# Shaping a Minibinder for Cellulomonas Hcp

The surface covered by this binder is a largely hydrophobic patch where a helix lies beside β-strands. It belongs to Hcp, the type VI secretion system tube protein of *Cellulomonas*.

Target sequence: MANAFLRLDSIPGGSVDRSHRDWIDVRSVQWSESQSGTVLAGTGAGTGKVDARPVELTSSLGVASPLLFLACARGGHVPTATLELVHAGGRPAVVLRWQLQDVTVASYGLCDDVGAGEPVDAFSLTFRTLTFSYLPQRSDGSAGTPVTAGWDFVRHVPV

Starting minibinder, 88 residues: DEDEEDFSDEELEELQEKMPEKLAKLMLKIFKNPKGKQDKKVLKDINDAMQEVLEKGDFDTEKSQNRALRKLYRKMSKILKKVEKANQ

Structure prediction before any mutation:
Amino acid sequence: MANAFLRLDSIPGGSVDRSHRDWIDVRSVQWSESQSGTVLAGTGAGTGKVDARPVELTSSLGVASPLLFLACARGGHVPTATLELVHAGGRPAVVLRWQLQDVTVASYGLCDDVGAGEPVDAFSLTFRTLTFSYLPQRSDGSAGTPVTAGWDFVRHVPV
Amino acid sequence: DEDEEDFSDEELEELQEKMPEKLAKLMLKIFKNPKGKQDKKVLKDINDAMQEVLEKGDFDTEKSQNRALRKLYRKMSKILKKVEKANQ
């Protein structure tokens, strides 16, 4: 199983992971995007707009919980957020990195994590841009060349 | 005036710096006493309090934000007292 960590600018978490000190320990992440399927005959702009849903996250209760609540309440943006997925094997390494720009905490609440038997933070992030990086390891365990792609969901262009 | 509020402006600034920690500790304390259906009711009560503060609170200034956080703290403290009474 992979470990996930989130850094939100100005919102310290409680992670004690050596590489993610004070990040938020993430329990689950869900995200999707969809392309509009409607074809409008006769328009010159026949290209559908991709629609990005918010990133949905859960995390353990801690010092970030009230800060996430306040961030949601204020409605202001957080300049950047970074989500990193770490391979949980014998040599931990970041496998995926998402970098979000112009982020808003769009919702916050507590949910019952049936599997854990304890409540967790449940929150969502909206954003302008997403940069997705896959960070491969070579067969000898060294870092390979990252593969990166990004999209600006407001301007509908690559980043 | 201080008579209308429990705290001076300097005391309110000190509480603001510690309020997220106090809220986090209070949340963890409330959920320390598990038990299926009771936990679901406590969770609902806390979420209702959070949504009420989000809906009715003023977050435009640091002073109003602190007032909203203290309101949430008080609501959650009442919930804790109910949990502690139920566990007696």

The binder's first helix lies across target L61, P66 and L67. Its second runs from target L110 to F69, while a loop and the third helix cover target F69, L70 and R74. All structures here are computer models, and every effect on binding is predicted from them rather than measured. Each design is made from, and compared with, the best so far, called the incumbent.

## 1. L43->K

The substitution L43->K is predicted to destabilize the complex. In helix 2, leucine rests against target L110, C111, D112 and P119; with lysine, the model finds no reliable binding arrangement. Burying a charge here probably costs more than the nearby aspartate can repay.

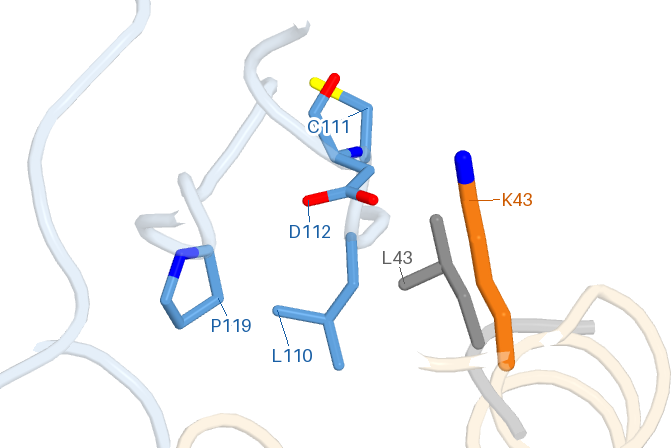
L43->K beside target L110, C111, D112 and P119, with the old side chain gray, the new one orange and target residues blue. Dashes in these pictures mark polar contacts in a single prediction; the description keeps to bonds found in a majority of the models.

## 2. L43->I

L43->I gives a far better predicted binder. Isoleucine keeps leucine's partners and adds target G117. Elsewhere, binder K40 reaches target D112, binder F59 meets target F69, and helix 1 rearranges its contacts, losing some. The β-branched shape may seat the binder better. This design becomes the incumbent.

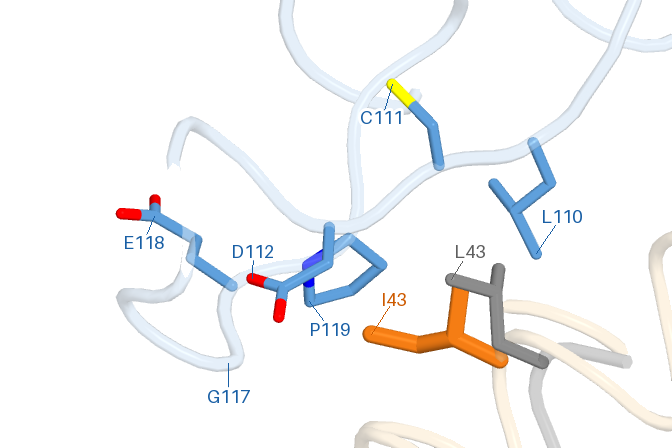
L43->I among target L110, C111, D112, G117 and P119.

## 3. D39->R

D39->R is computed to be strongly unfavorable. The helix 2 aspartate only grazes target G117, whereas arginine hydrogen-bonds to that residue's backbone and forms a salt bridge with target D112. However, the binder shifts, and helix 1 gives up contacts at target S65, P66 and L67. The lost packing apparently outweighs the polar gains.

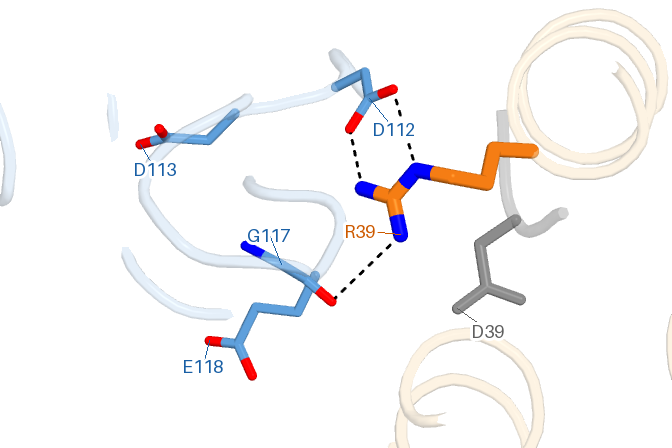
D39->R near target D112, D113, G117 and E118.

## 4. G36->L and M50->V

Together, G36->L and M50->V make a poorer predicted binder. The loop glycine brushes target G117, but leucine finds no lasting partner. In helix 2, valine retains methionine's contacts with target F69 and Y108. Other packing disappears, including binder I43 against target L110. Either a less flexible loop or a shorter side chain at 50 could be responsible.

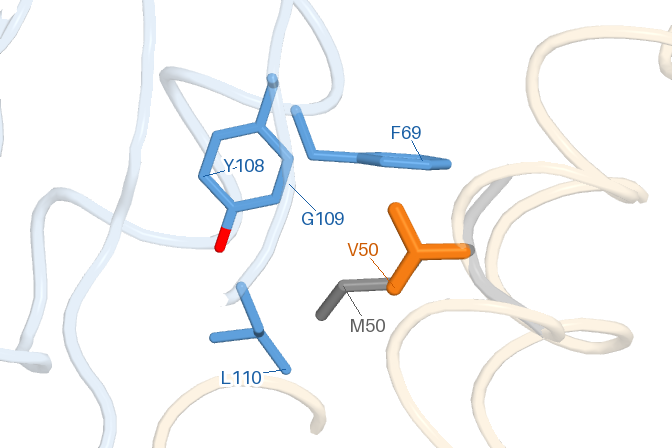
M50->V beside target F69, Y108, G109 and L110.

## 5. Q65->V

Predicted binding is essentially unchanged by Q65->V. The helix 3 glutamine touches target L70 and hydrogen-bonds to target R74; valine simply leans on that arginine. Binder K35 gains target E118, while binder I43 and F59 lose some packing. The hydrogen bond seems dispensable, and the incumbent stays.

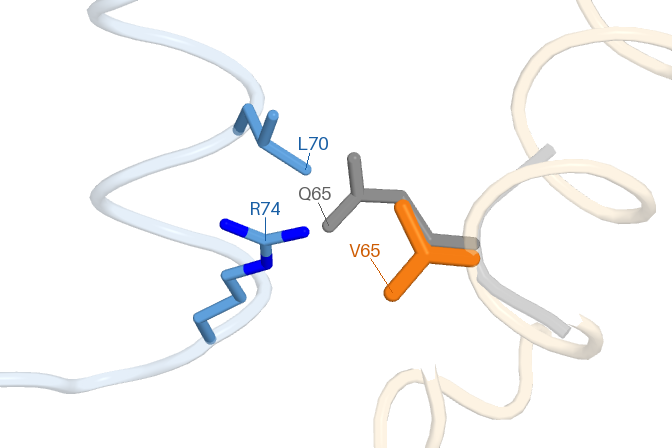
Q65->V next to target L70 and R74.

## 6. L72->V

Shortening a helix 3 side chain with L72->V is computed to be unfavorable. Both residues touch target F69, but binder F59 now loses target F69 and L70. Leucine's extra reach may help organize the surrounding hydrophobic cluster, and valine is also less suited to helices.

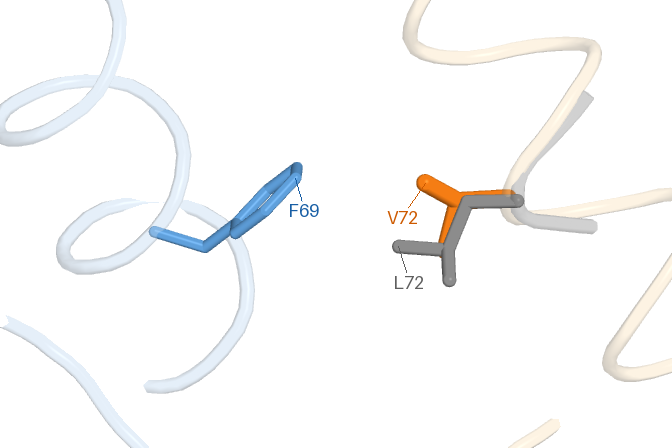
L72->V against target F69.

## 7. L69->F

L69->F is predicted to destabilize the complex. This helix 3 leucine contacts target F69 and L70, and phenylalanine keeps only the latter. Binder F59 also parts from target F69, and binder I43 from target G117. The rigid ring probably fits less well despite being hydrophobic.

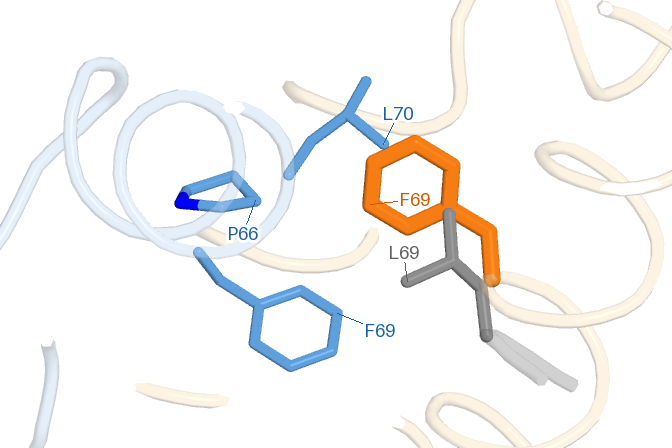
Binder L69->F near target P66, F69 and L70.

## 8. N47->I

With N47->I, the design is a far poorer predicted binder. Asparagine in helix 2 lies against target L110 and hydrogen-bonds to its backbone. Isoleucine cannot supply that bond, and the variant's placement becomes uncertain. This suggests that the amide anchors the helix to the target strand.

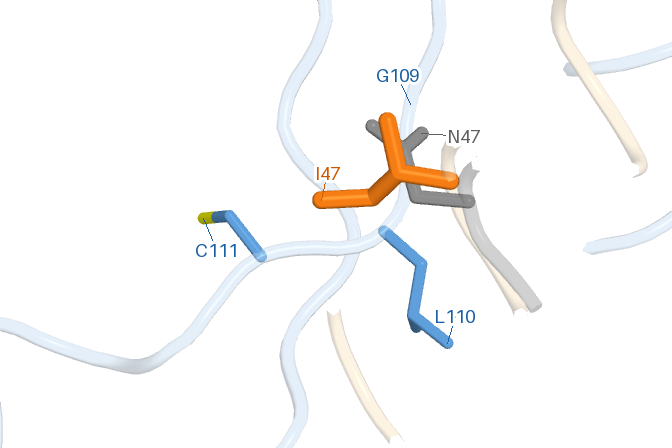
N47->I laid onto the earlier design's pose, beside target G109, L110 and C111.

## 9. P20->A

P20->A is predicted to stabilize the complex. Alanine keeps proline's contacts with target P66 and L67. Binder Q16 now reaches target L70, and binder M27 trades target L61 for L110, although binder K40 and I43 lose some contact. Restoring a backbone NH may let helix 1 settle more regularly. The new incumbent carries A20 and I43.

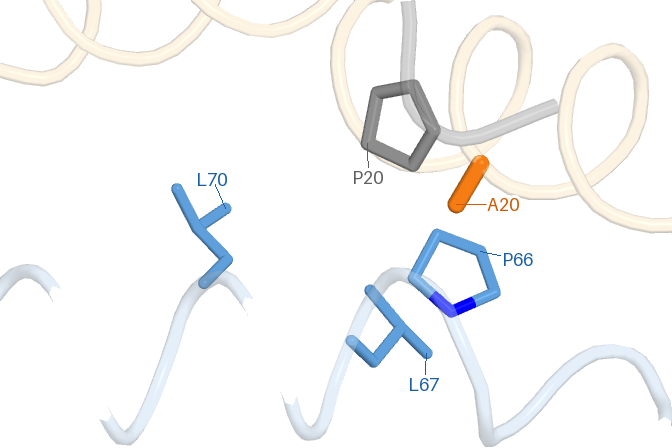
P20->A beside target P66, L67 and L70.

## 10. L28->K and L54->K

The pair L28->K and L54->K is computed to be favorable. In helix 1, K28 preserves the contact with target L61. In helix 2, K54 keeps target A73 and adds target F69, while binder Q65 loses its packing against target R74. Lysine's hydrocarbon stem can plausibly stand in for leucine while its charge stays in water. Neither substitution can be credited alone, and both pass into the incumbent.

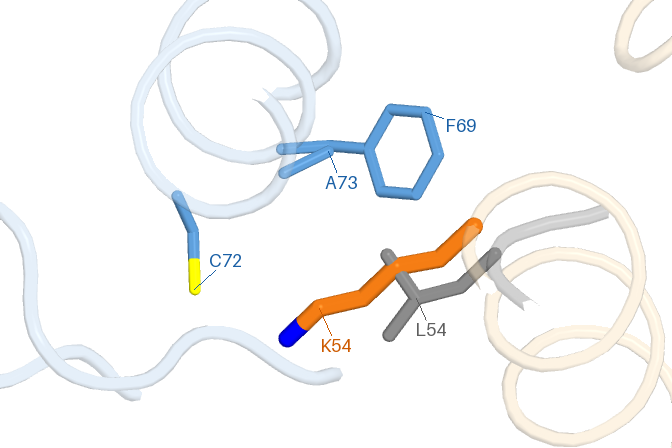
L54->K near target F69, C72 and A73.

## 11. E21->H and L72->F

Combining E21->H with L72->F leaves predicted stability about the same. Histidine in helix 1 settles against target V63, which glutamate only skims, and phenylalanine keeps leucine's contact with target F69. Binder A20 loses target P66. The individual effects may be small or may cancel, and neither substitution is kept.

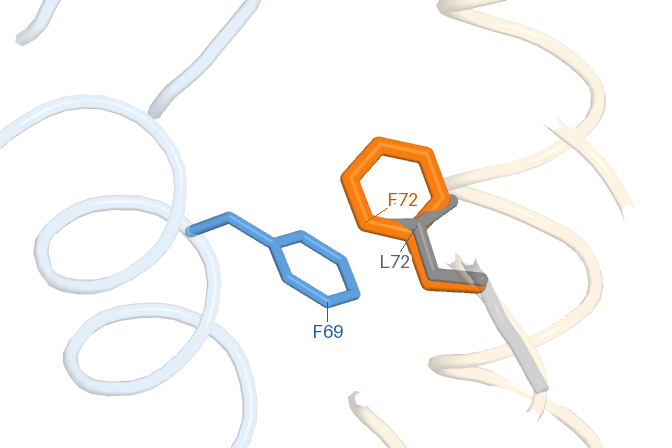
L72->F against target F69.

## 12. E17->Q and I43->L

E17->Q with the reversion I43->L is computed to be neutral. Glutamine in helix 1 firms up a marginal contact with target P12. Leucine touches target C111 in place of D112, retaining target L110 and P119. Nearby, binder M50 gains target L110 as binder I46 loses it. Isoleucine's earlier advantage may depend on context, or binder Q17 may compensate for its removal. The incumbent keeps E17 and I43.

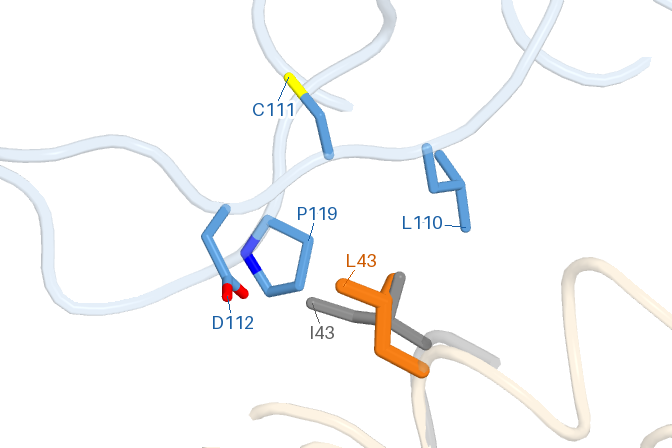
I43->L among target L110, C111, D112 and P119.

## 13. V53->W

V53->W is predicted to destabilize the complex severely. Valine in helix 2 sits against target F69, and the tryptophan variant cannot be placed with confidence. There is probably too little room for an indole ring.

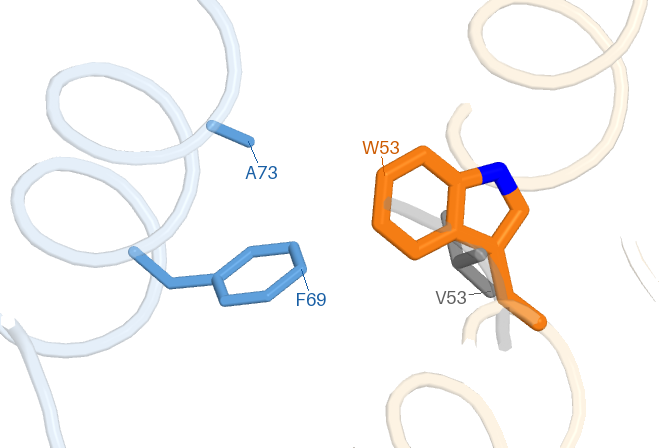
V53->W beside target F69 and A73.

## 14. L69->Q

A far poorer predicted binder results from L69->Q. The incumbent's leucine contacts target L70, whereas glutamine yields no dependable model of the complex. Taken with the phenylalanine result, this suggests that binder position 69 needs both nonpolar character and a leucine-like shape.

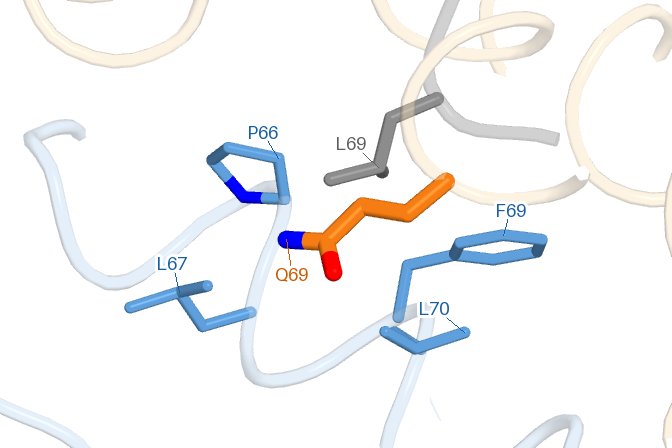
Binder L69->Q near target P66, L67, F69 and L70.

## 15. M27->I

M27->I makes little difference to computed stability. Methionine extends from helix 1 to target L61, S65 and L110, while isoleucine reaches only target L61. The contacts do not explain why this loss is tolerated. Methionine remains in the incumbent.

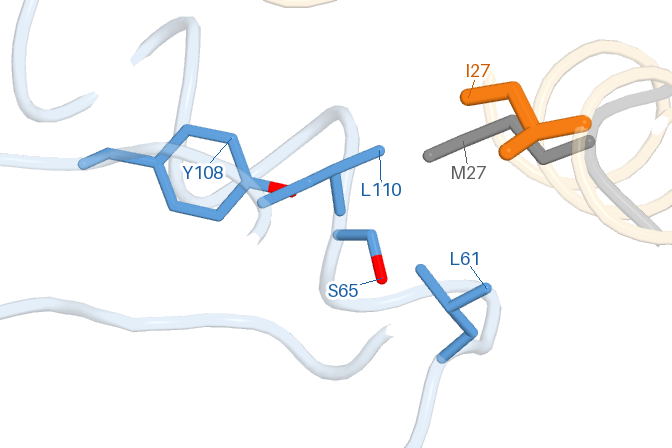
M27->I among target L61, S65, Y108 and L110.

## 16. Q16->E

Q16->E produces a comparable predicted binder. Glutamate in helix 1 keeps target L70, adds target L67 and forms a salt bridge with target R74. Binder Q65 also hydrogen-bonds to that arginine, and binder L69 regains target F69. The cost of stripping water from the charges may offset these gains, and the substitution is not retained.

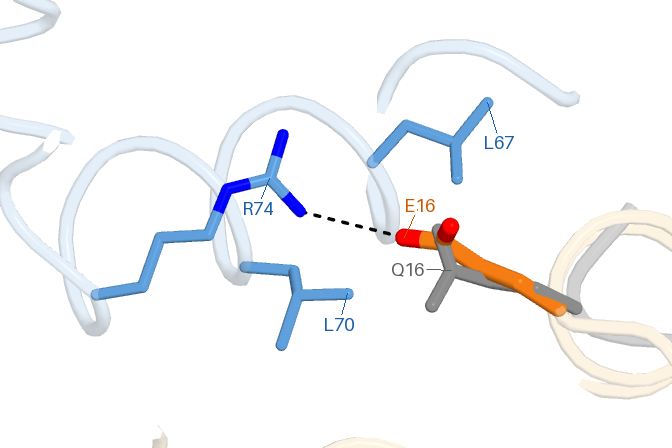
Q16->E beside target L67, L70 and R74.

## 17. Q16->Y

At the same position, Q16->Y is computed to be unfavorable. Tyrosine gives up glutamine's contact with target L70 without finding a consistent replacement. Binder A20 loses target P66, though binder L69 gains target F69. A slimmer, flexible polar side chain seems to suit this site better.

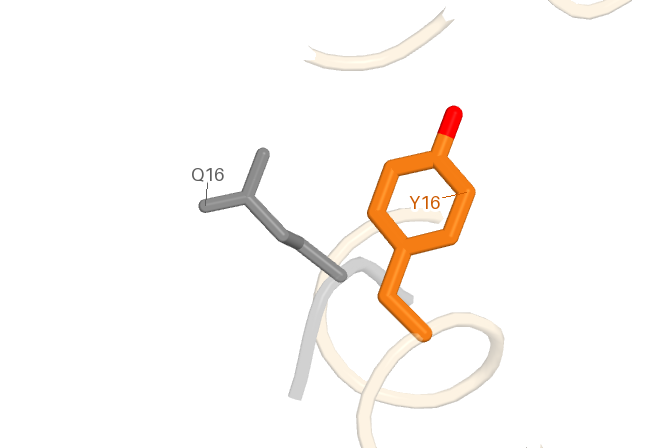
Q16->Y with the old binder laid onto the new pose and no target residue near enough to draw.

## 18. E21->V

E21->V is predicted to leave stability roughly unchanged. Glutamate and valine both make only glancing contact with target V63, so this helix 1 position probably lies too far toward the rim to matter much. The incumbent stands.

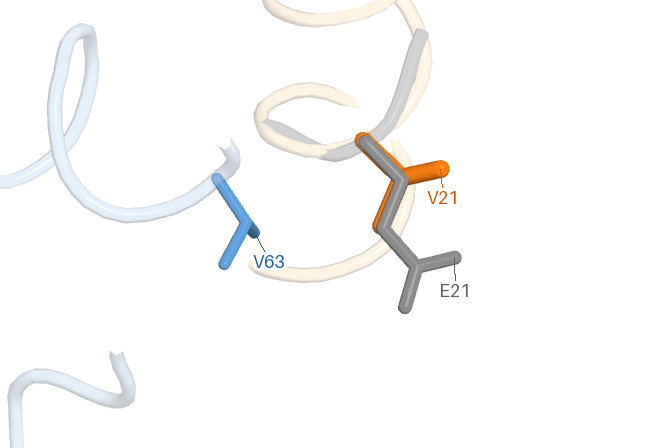
E21->V near target V63.

## The resulting interface

Design 10 is the best overall, carrying P20->A, L28->K, L43->I and L54->K. It is a far better predicted binder than the start, and its interface is modelled with confidence.

Final sequence: DEDEEDFSDEELEELQEKMAEKLAKLMKKIFKNPKGKQDKKVIKDINDAMQEVKEKGDFDTEKSQNRALRKLYRKMSKILKKVEKANQ

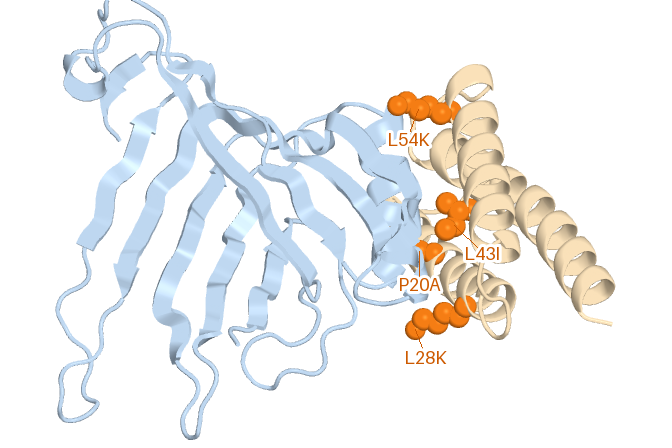
The final complex, with the target pale blue, the binder pale orange and side chains that differ from the start as orange spheres.

Along the target's strands, the predictions favor binder N47 hydrogen-bonded to the backbone of target L110, surrounded by nonpolar binder residues M27, F31, I43 and I46. Position 43 is best served by an aliphatic side chain, with isoleucine preferred when tested alone.

Around target F69 and L70, they favor a closely fitted hydrophobic cluster of binder M50, V53, F59, L69 and L72. In helix 1, alanine is preferred to proline at 20, and glutamine or glutamate suits 16. Lysines at binder positions 28 and 54 are favored as a pair.

The predictions argue against lysine at binder position 43, loss of the amide at 47, glutamine at 69, valine at 72, and aromatic bulk at 16, 53 or 69. An added salt bridge is no assurance of better predicted binding, especially when it comes at the expense of hydrophobic packing.